# Designing a minibinder against cysteine methyltransferase

The target is a cysteine methyltransferase from the Terrabacteria group.

Target sequence: MRAGRGDLPRSRRAARAQGASPSRDSPARGRAEAILERIRDIPPGHVQAYSDIDPHAPRLVGRILATTHEDVPWHRVVHADGSIPKGQRQRELLLREGVPMRGDRVDIDRARA

Starting binder, the first template: ELLKLLKKIFIVRPYLAYNFYDLVEQVAKNPKLFDDKIGPFLMGLAESGKISPEDATKLYSLMKEIFSKNPKAAKEFKKDFSEIEDIIIKKASQ

The predicted pose of the binder on its target:
């Protein structure tokens, strides 16, 4: 039986030093895991822009957040100008964490992790 | 029973709960989206090992019945999940 359910557990920090990422079958999965790990590391009260997370592929960051089944603080990812892609819902979550705001936008210069 | 299952799945997964809320909103507005939105989400959680297949199947079936009835039932579900989300938000800000 193909019980390789543990086929993709990820302790990503162990692979950071040398493309030791075992992405032999899924190179894109290794990049997705790196993106997710950066997002996990955003502390409450702070944000990062999509381009902060992956400067080469900020739209990929958005696609990963839209499809992932990992429990990551997606609400802490905003646009570089501080605008909030998910609108009022995301804004409420950020406000509860004390993220500095400028009008309807995040004050990204102060909030950037 | 439904509330208990939702708490079991989402209390420890606050950010997935926030995503799930968005899917529920979409399906409440357009119930035809149920199979396209709720099914893949729960199956993805089960296949990735986040929840048991039994819990995924049970939640899917319970929600399918609710969302197949009428918009009022879907609206009540949305309200109940919103209360769970409030609990989750308080926990996550610690």
């Amino acid at each position: 039986m193909r019980a390789g359910r543990g086929d993709l557990p990820r302790s990503r920090r162990a692979a950071r030093a040398q493309g030791a990422s075992p992405s032999r079958d899924s190179p894109a999965r290794g990049r997705a895991e790196a993106i997710l790990e950066r997002i996990r590391d955003i502390p409450p009260g702070h944000v990062q822009a999509y381009s902060d997370i992956d400067p080469h592929a900020p739209r990929l960051v958005g696609r990963i957040l839209a499809t992932t089944h990992e429990d990551v603080p997606w609400h802490r990812v905003v646009h570089a100008d501080g605008s909030i892609p998910k609108g009022q819902r995301q804004r409420e979550l950020l406000l509860r964490e004390g993220v500095p705001m400028r009008g309807d936008r995040v004050d990204i210069d102060r909030a950037r992790a | 029973e439904l509330l208990k299952l939702l708490k079991k799945i989402f209390i420890v997964r606050p950010y997935l709960a926030y995503n799930f809320y968005d899917l529920v909103e979409q399906v409440a507005k357009n119930p035809k989206l149920f199979d396209d939105k709720i099914g893949p989400f729960l199956m993805g959680l089960a296949e990735s090992g986040k929840i048991s297949p039994e819990d995924a199947t049970k939640l899917y079936s319970l929600m399918k019945e609710i969302f197949s009835k009428n918009p009022k039932a879907a609206k009540e579900f949305k309200k109940d999940f919103s209360e769970i989300e409030d609990i989750i938000i308080k926990k996550a800000s610690q």

All structures and binding outcomes here are computer predictions, not measurements.

## p.Tyr15Asn

The binder replacement p.Tyr15Asn, in helix 2, ranks far worse than the template. Tyr15 lies against target Asp71, Val72, Pro73 and His75, with backbone hydrogen bonds to Asp71 and Trp74. The candidate cannot be placed reliably on the target, suggesting that the ring is an anchor.

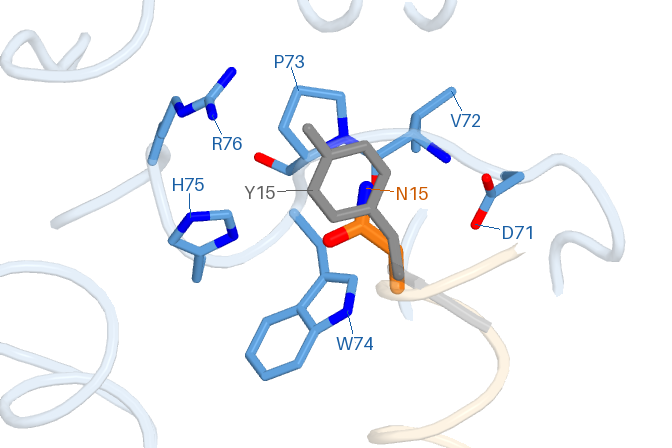
The p.Tyr15Asn candidate is overlaid on the template's pose, with the old side chain gray, the new one orange and target Asp71 to Arg76 blue. Here and below, any dashes link polar atoms that lie close in one sampled model; the text follows the consensus of the predictions, so the two can differ.

## p.Ser61Asn

In helix 4, p.Ser61Asn is predicted to boost binding, and this candidate becomes the template. Neither side chain touches the target consistently, so contacts do not explain the gain.

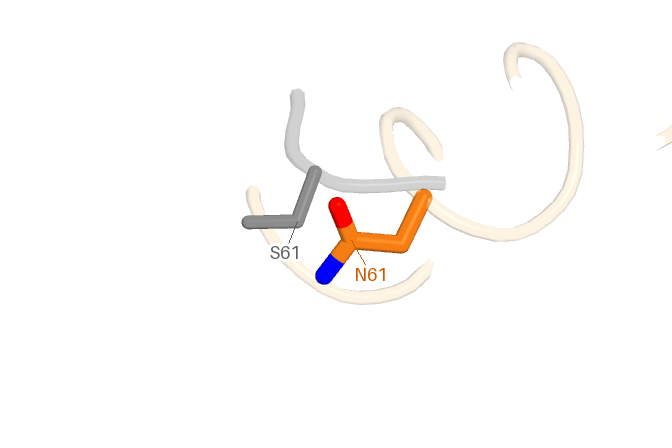
The p.Ser61Asn site has no target residue near enough to draw.

## p.Leu16Ala

The helix 2 replacement p.Leu16Ala ranks better and is carried forward. Alanine gives up leucine's contact with target Glu70 but keeps the packing and backbone hydrogen bond with Asp71. The binder repositions: its Tyr18 reaches target Arg89, and its Asn19 leaves target Trp74 to hydrogen-bond with the backbone of Leu65 and Thr68. A smaller side chain may make room for this arrangement.

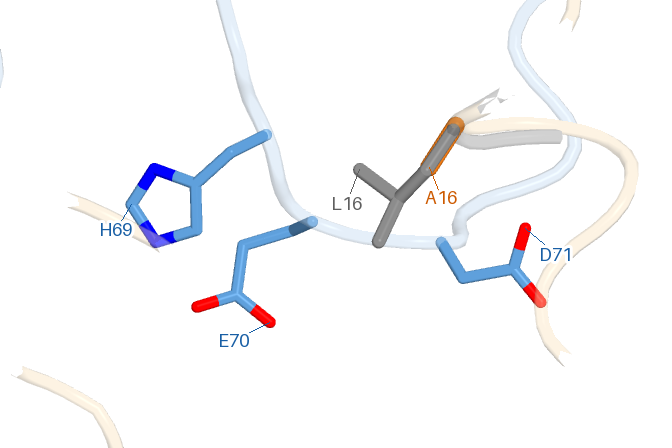
Target His69, Glu70 and Asp71 appear beside p.Leu16Ala, with the earlier binder overlaid on the new pose.

## p.Tyr18Phe and p.Phe41Ile

Together, p.Tyr18Phe in helix 2 and p.Phe41Ile in helix 3 have a strongly negative predicted effect. Without its hydroxyl, ring 18 stays on target Trp74 but trades Arg89 for His75 and Leu93. Ile41 loses phenylalanine's contacts with target Thr68 and His69, and in the shifted pose binder Asn19 loses its bonds to the target backbone. Either replacement could be responsible.

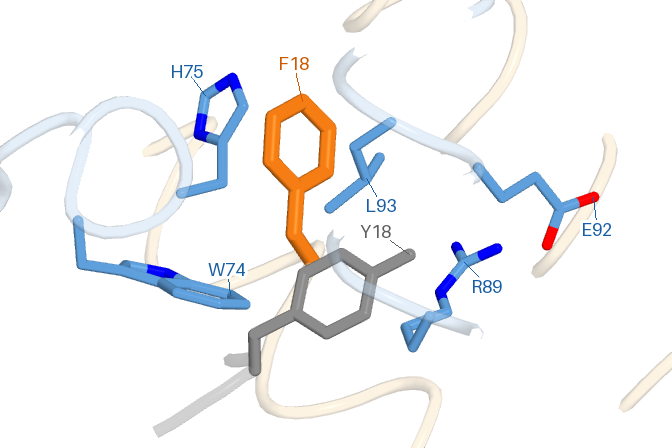
The p.Tyr18Phe site is shown with target Trp74, His75, Arg89 and Leu93.

## p.Leu45Asn

Predicted binding diminishes sharply with p.Leu45Asn in helix 3. Leucine rests against target His69, which asparagine only grazes. As the binder moves, its Asn19 loses the bonds to target Leu65 and Thr68, and its Phe41 leaves Thr68. A short polar amide probably covers the histidine ring poorly.

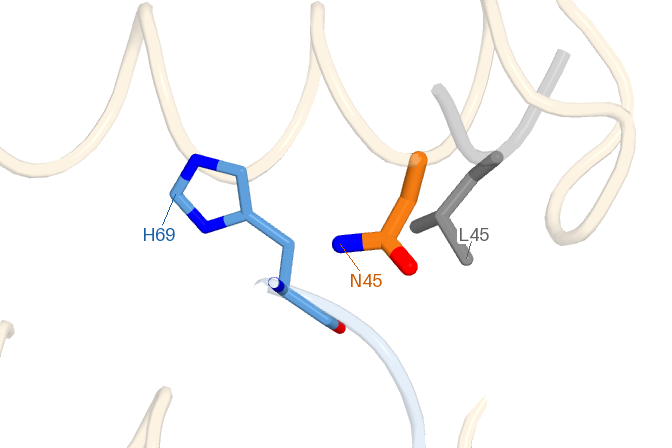
Target His69 is drawn beside p.Leu45Asn.

## p.Lys90Ile

With p.Lys90Ile in helix 5, the ranking is essentially unchanged, and the template stays. Lysine merely brushes target Arg96 and isoleucine makes no lasting contact, so little seems to be at stake.

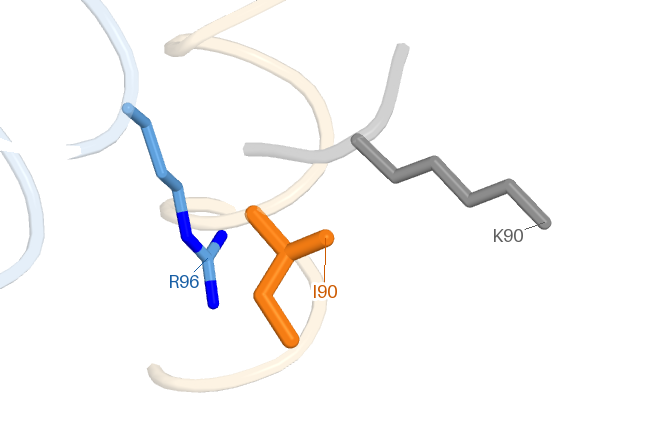
The p.Lys90Ile site appears with target Arg96.

## p.Gly39Asn

The predicted effect of p.Gly39Asn in helix 3 is positive, making this candidate the template. The pose changes, but neither residue holds a contact with the target, leaving the cause unclear.

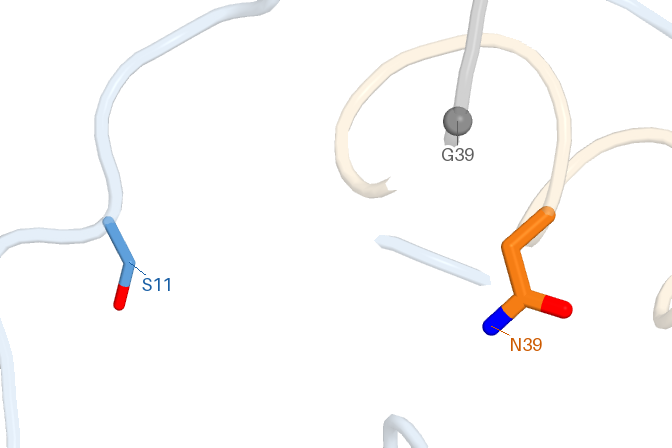
Target Ser11 is shown near p.Gly39Asn.

## p.Tyr15Trp

The p.Tyr15Trp candidate ranks worse. Tryptophan preserves tyrosine's backbone hydrogen bonds and its packing against target Asp71, Val72, Pro73 and His75, and also reaches Leu93. These contacts do not account for the decline, though the larger ring may fit less comfortably.

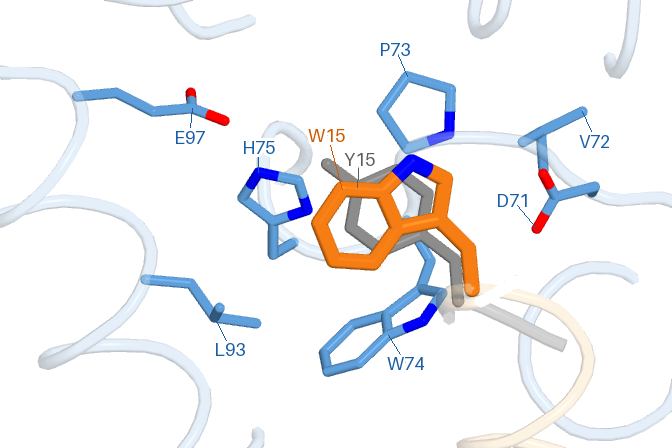
The p.Tyr15Trp site is shown with target Asp71 to His75, Leu93 and Glu97.

## p.Ala16Tyr

Introducing p.Ala16Tyr is predicted to diminish binding greatly. Tyrosine retains alanine's interactions with target Asp71, while also touching His69 and Glu70 and hydrogen-bonding to their backbone. However, the binder shifts, and its Arg13, Tyr18 and Asn19 part from target Asp71, Arg89 and Leu65, respectively. As with leucine, bulk here seems to add local contacts at the expense of the wider fit.

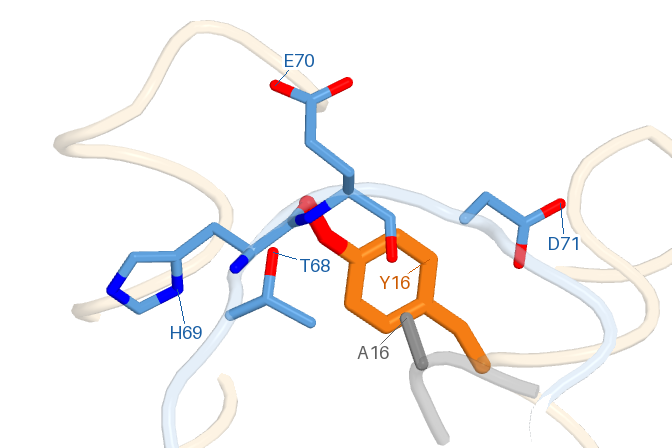
Target Thr68 to Asp71 are drawn around p.Ala16Tyr.

## p.Arg13Asn

The loop replacement p.Arg13Asn ranks far worse. Arginine lies against target Asp71, whereas the asparagine candidate has no dependable pose. Arginine's length and positive charge may suit this acidic patch, although no salt bridge is modelled.

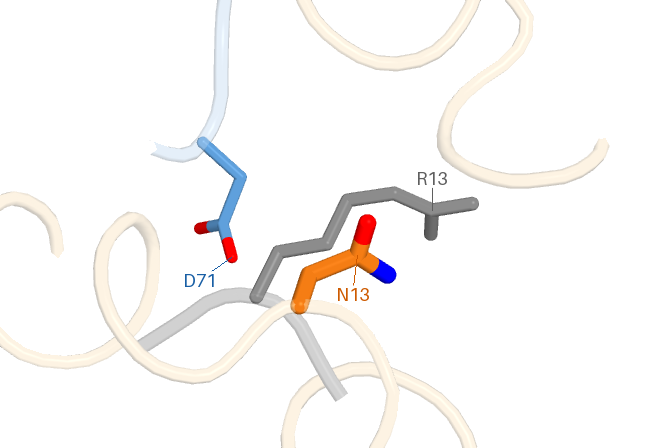
The p.Arg13Asn site appears with target Asp71.

## p.Tyr15Ser

For p.Tyr15Ser, the predicted effect is strongly negative. With tyrosine's broad contact along target Asp71, Val72, Pro73 and His75 removed, the binder's placement is again uncertain. Like asparagine, serine is probably too small and polar to stand in for the ring.

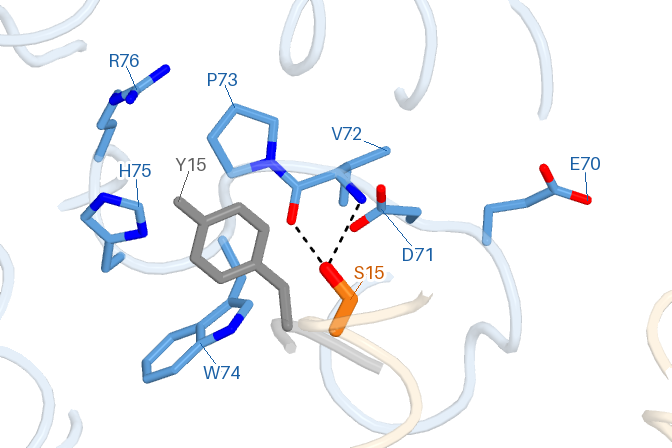
Target Glu70 to Arg76 are shown with p.Tyr15Ser.

## p.Arg13Met and p.Glu47Ala

The candidate combining p.Arg13Met and p.Glu47Ala ranks far worse. Methionine still touches target Asp71, and position 47 in helix 3 has no stable contact before or after. In the altered pose, binder Ala16 stops packing against target Asp71, Tyr18 moves from target Arg89 to Leu93, and Asn19 loses its bond to target Leu65. A need for positive charge would fit both replacements of Arg13, but p.Glu47Ala may also contribute.

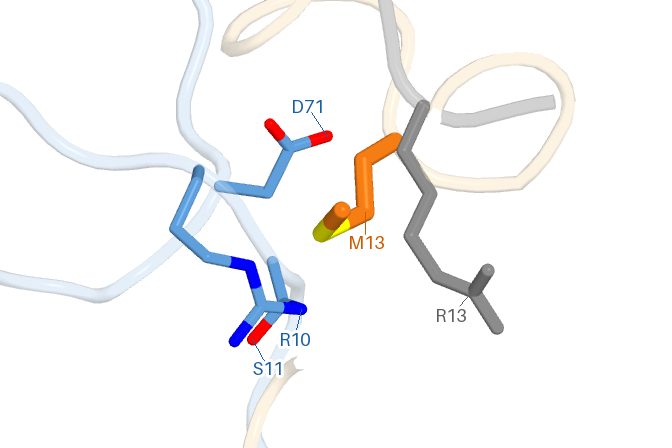
The p.Arg13Met site is drawn with target Arg10, Ser11 and Asp71.

## p.Tyr21Trp and p.Ile89Tyr

Pairing p.Tyr21Trp in helix 2 with p.Ile89Tyr in helix 5 is predicted to boost binding, and both enter the template. Binder Ile89 only skims target Arg89, Leu93 and Arg96. In the adjusted pose, tyrosine settles against Arg89 and Leu93 and hydrogen-bonds to target Glu92, a mixed surface suited to a ring with a polar tip. Position 21 has no persistent contact either way. The contacts point toward binder Tyr89, but neither replacement is tested alone.

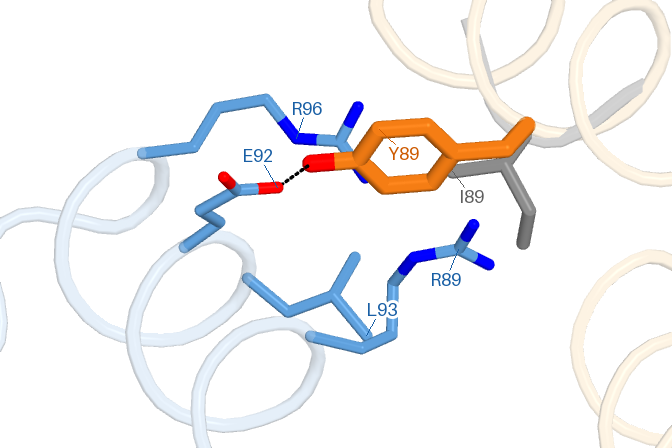
Target Arg89, Glu92, Leu93 and Arg96 appear around p.Ile89Tyr, with the earlier binder overlaid on the new pose.

## p.Tyr18Leu

Predicted binding is much diminished by p.Tyr18Leu. Leucine keeps the contact with target Trp74 but exchanges Arg89 for Leu93, as phenylalanine does. The shifted binder gains a hydrogen bond from Tyr15 to target Arg76 and a contact from Trp21 to target Arg89, which do not compensate. Tyrosine's reach toward that arginine may matter.

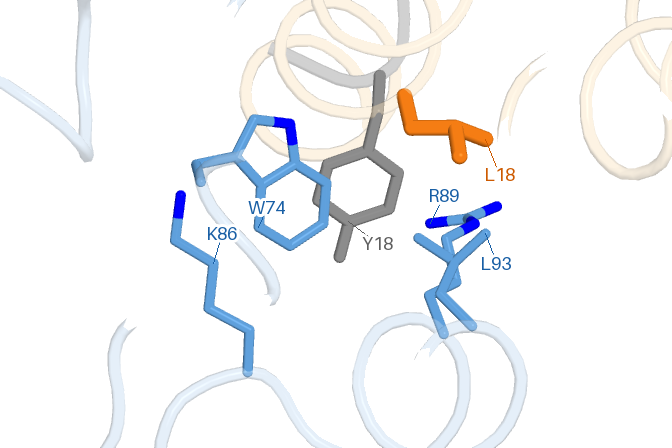
The p.Tyr18Leu site is shown with target Trp74, Lys86, Arg89 and Leu93.

## p.Pro40Ser

In helix 3, p.Pro40Ser ranks far worse. The pose moves, yet neither residue has a sustained target contact to explain the loss. Proline's rigidity may help shape the helix carrying binder Phe41 and Leu45.

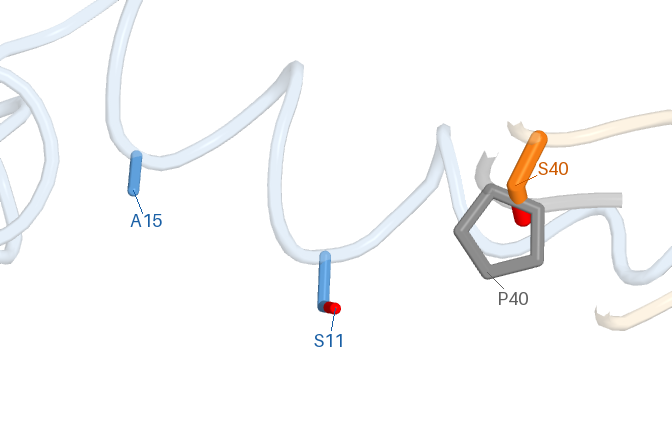
Target Ser11 and Ala15 are drawn near p.Pro40Ser.

## p.Leu45Met and p.Ser82Glu

The joint predicted effect of p.Leu45Met and p.Ser82Glu is strongly negative. Methionine, like leucine, meets target His69, while position 82 in helix 5 makes no regular contact in either form. The new pose even adds packing between binder Tyr15 and target Trp74, and a salt bridge between binder Lys50 and target Glu70. The contacts neither explain the decline nor single out a replacement.

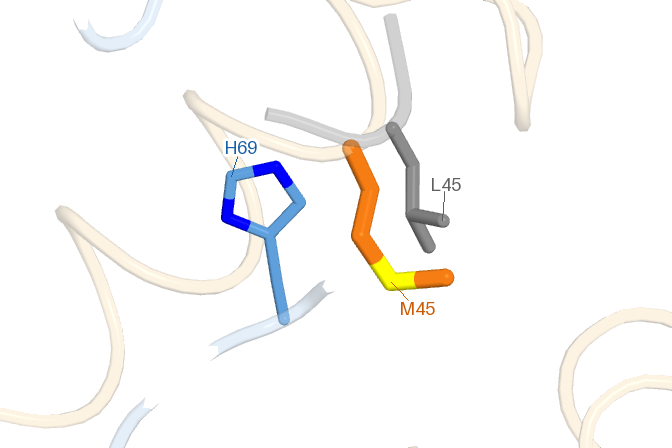
The p.Leu45Met site appears with target His69.

## The resulting design

The best design overall carries p.Leu16Ala, p.Tyr21Trp, p.Gly39Asn, p.Ser61Asn and p.Ile89Tyr. It ranks far better than the starting binder, and its interface is predicted with confidence.

Final sequence: ELLKLLKKIFIVRPYAAYNFWDLVEQVAKNPKLFDDKINPFLMGLAESGKISPEDATKLYNLMKEIFSKNPKAAKEFKKDFSEIEDIIYKKASQ

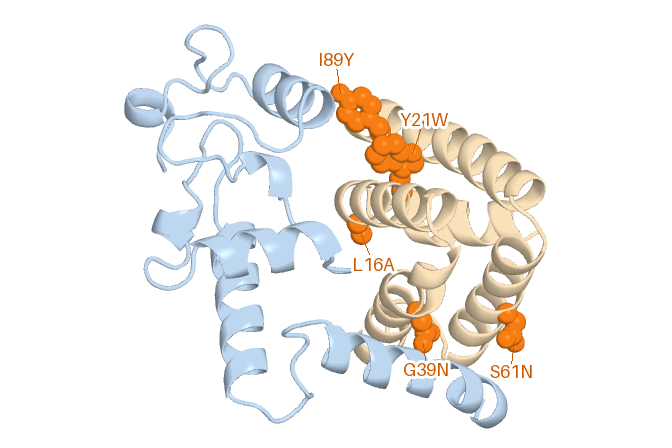
The whole final complex shows the target in pale blue and the binder in pale orange, with side chains that differ from the start as orange spheres.

## What this target wants from a binder

Along the target stretch from Asp71 to His75, the predictions favor a binder with a long, positive arginine at 13, a tyrosine ring at 15 and a small alanine at 16. They also favor Tyr18 spanning target Trp74 and Arg89, and a pose that lets binder Asn19 bond to the backbone of target Leu65 and Thr68.

Nonpolar binder Phe41 and Leu45 cover target His69 in the favored design. On binder helix 5, Glu85 pairs with target Arg89, Tyr89 offers a ring and a hydroxyl to target Arg89, Glu92 and Leu93, and Ser93 bonds to target Arg96. The predictions also prefer binder Asn39, Pro40 and Asn61, despite their lack of stable contacts.

They disfavor small polar residues at 15 and, less strongly, tryptophan there, along with bulk at 16, leucine at 18, serine at 40 and asparagine at 13 or 45. Extra contacts alone are a poor guide, since several candidates gain them and still rank worse.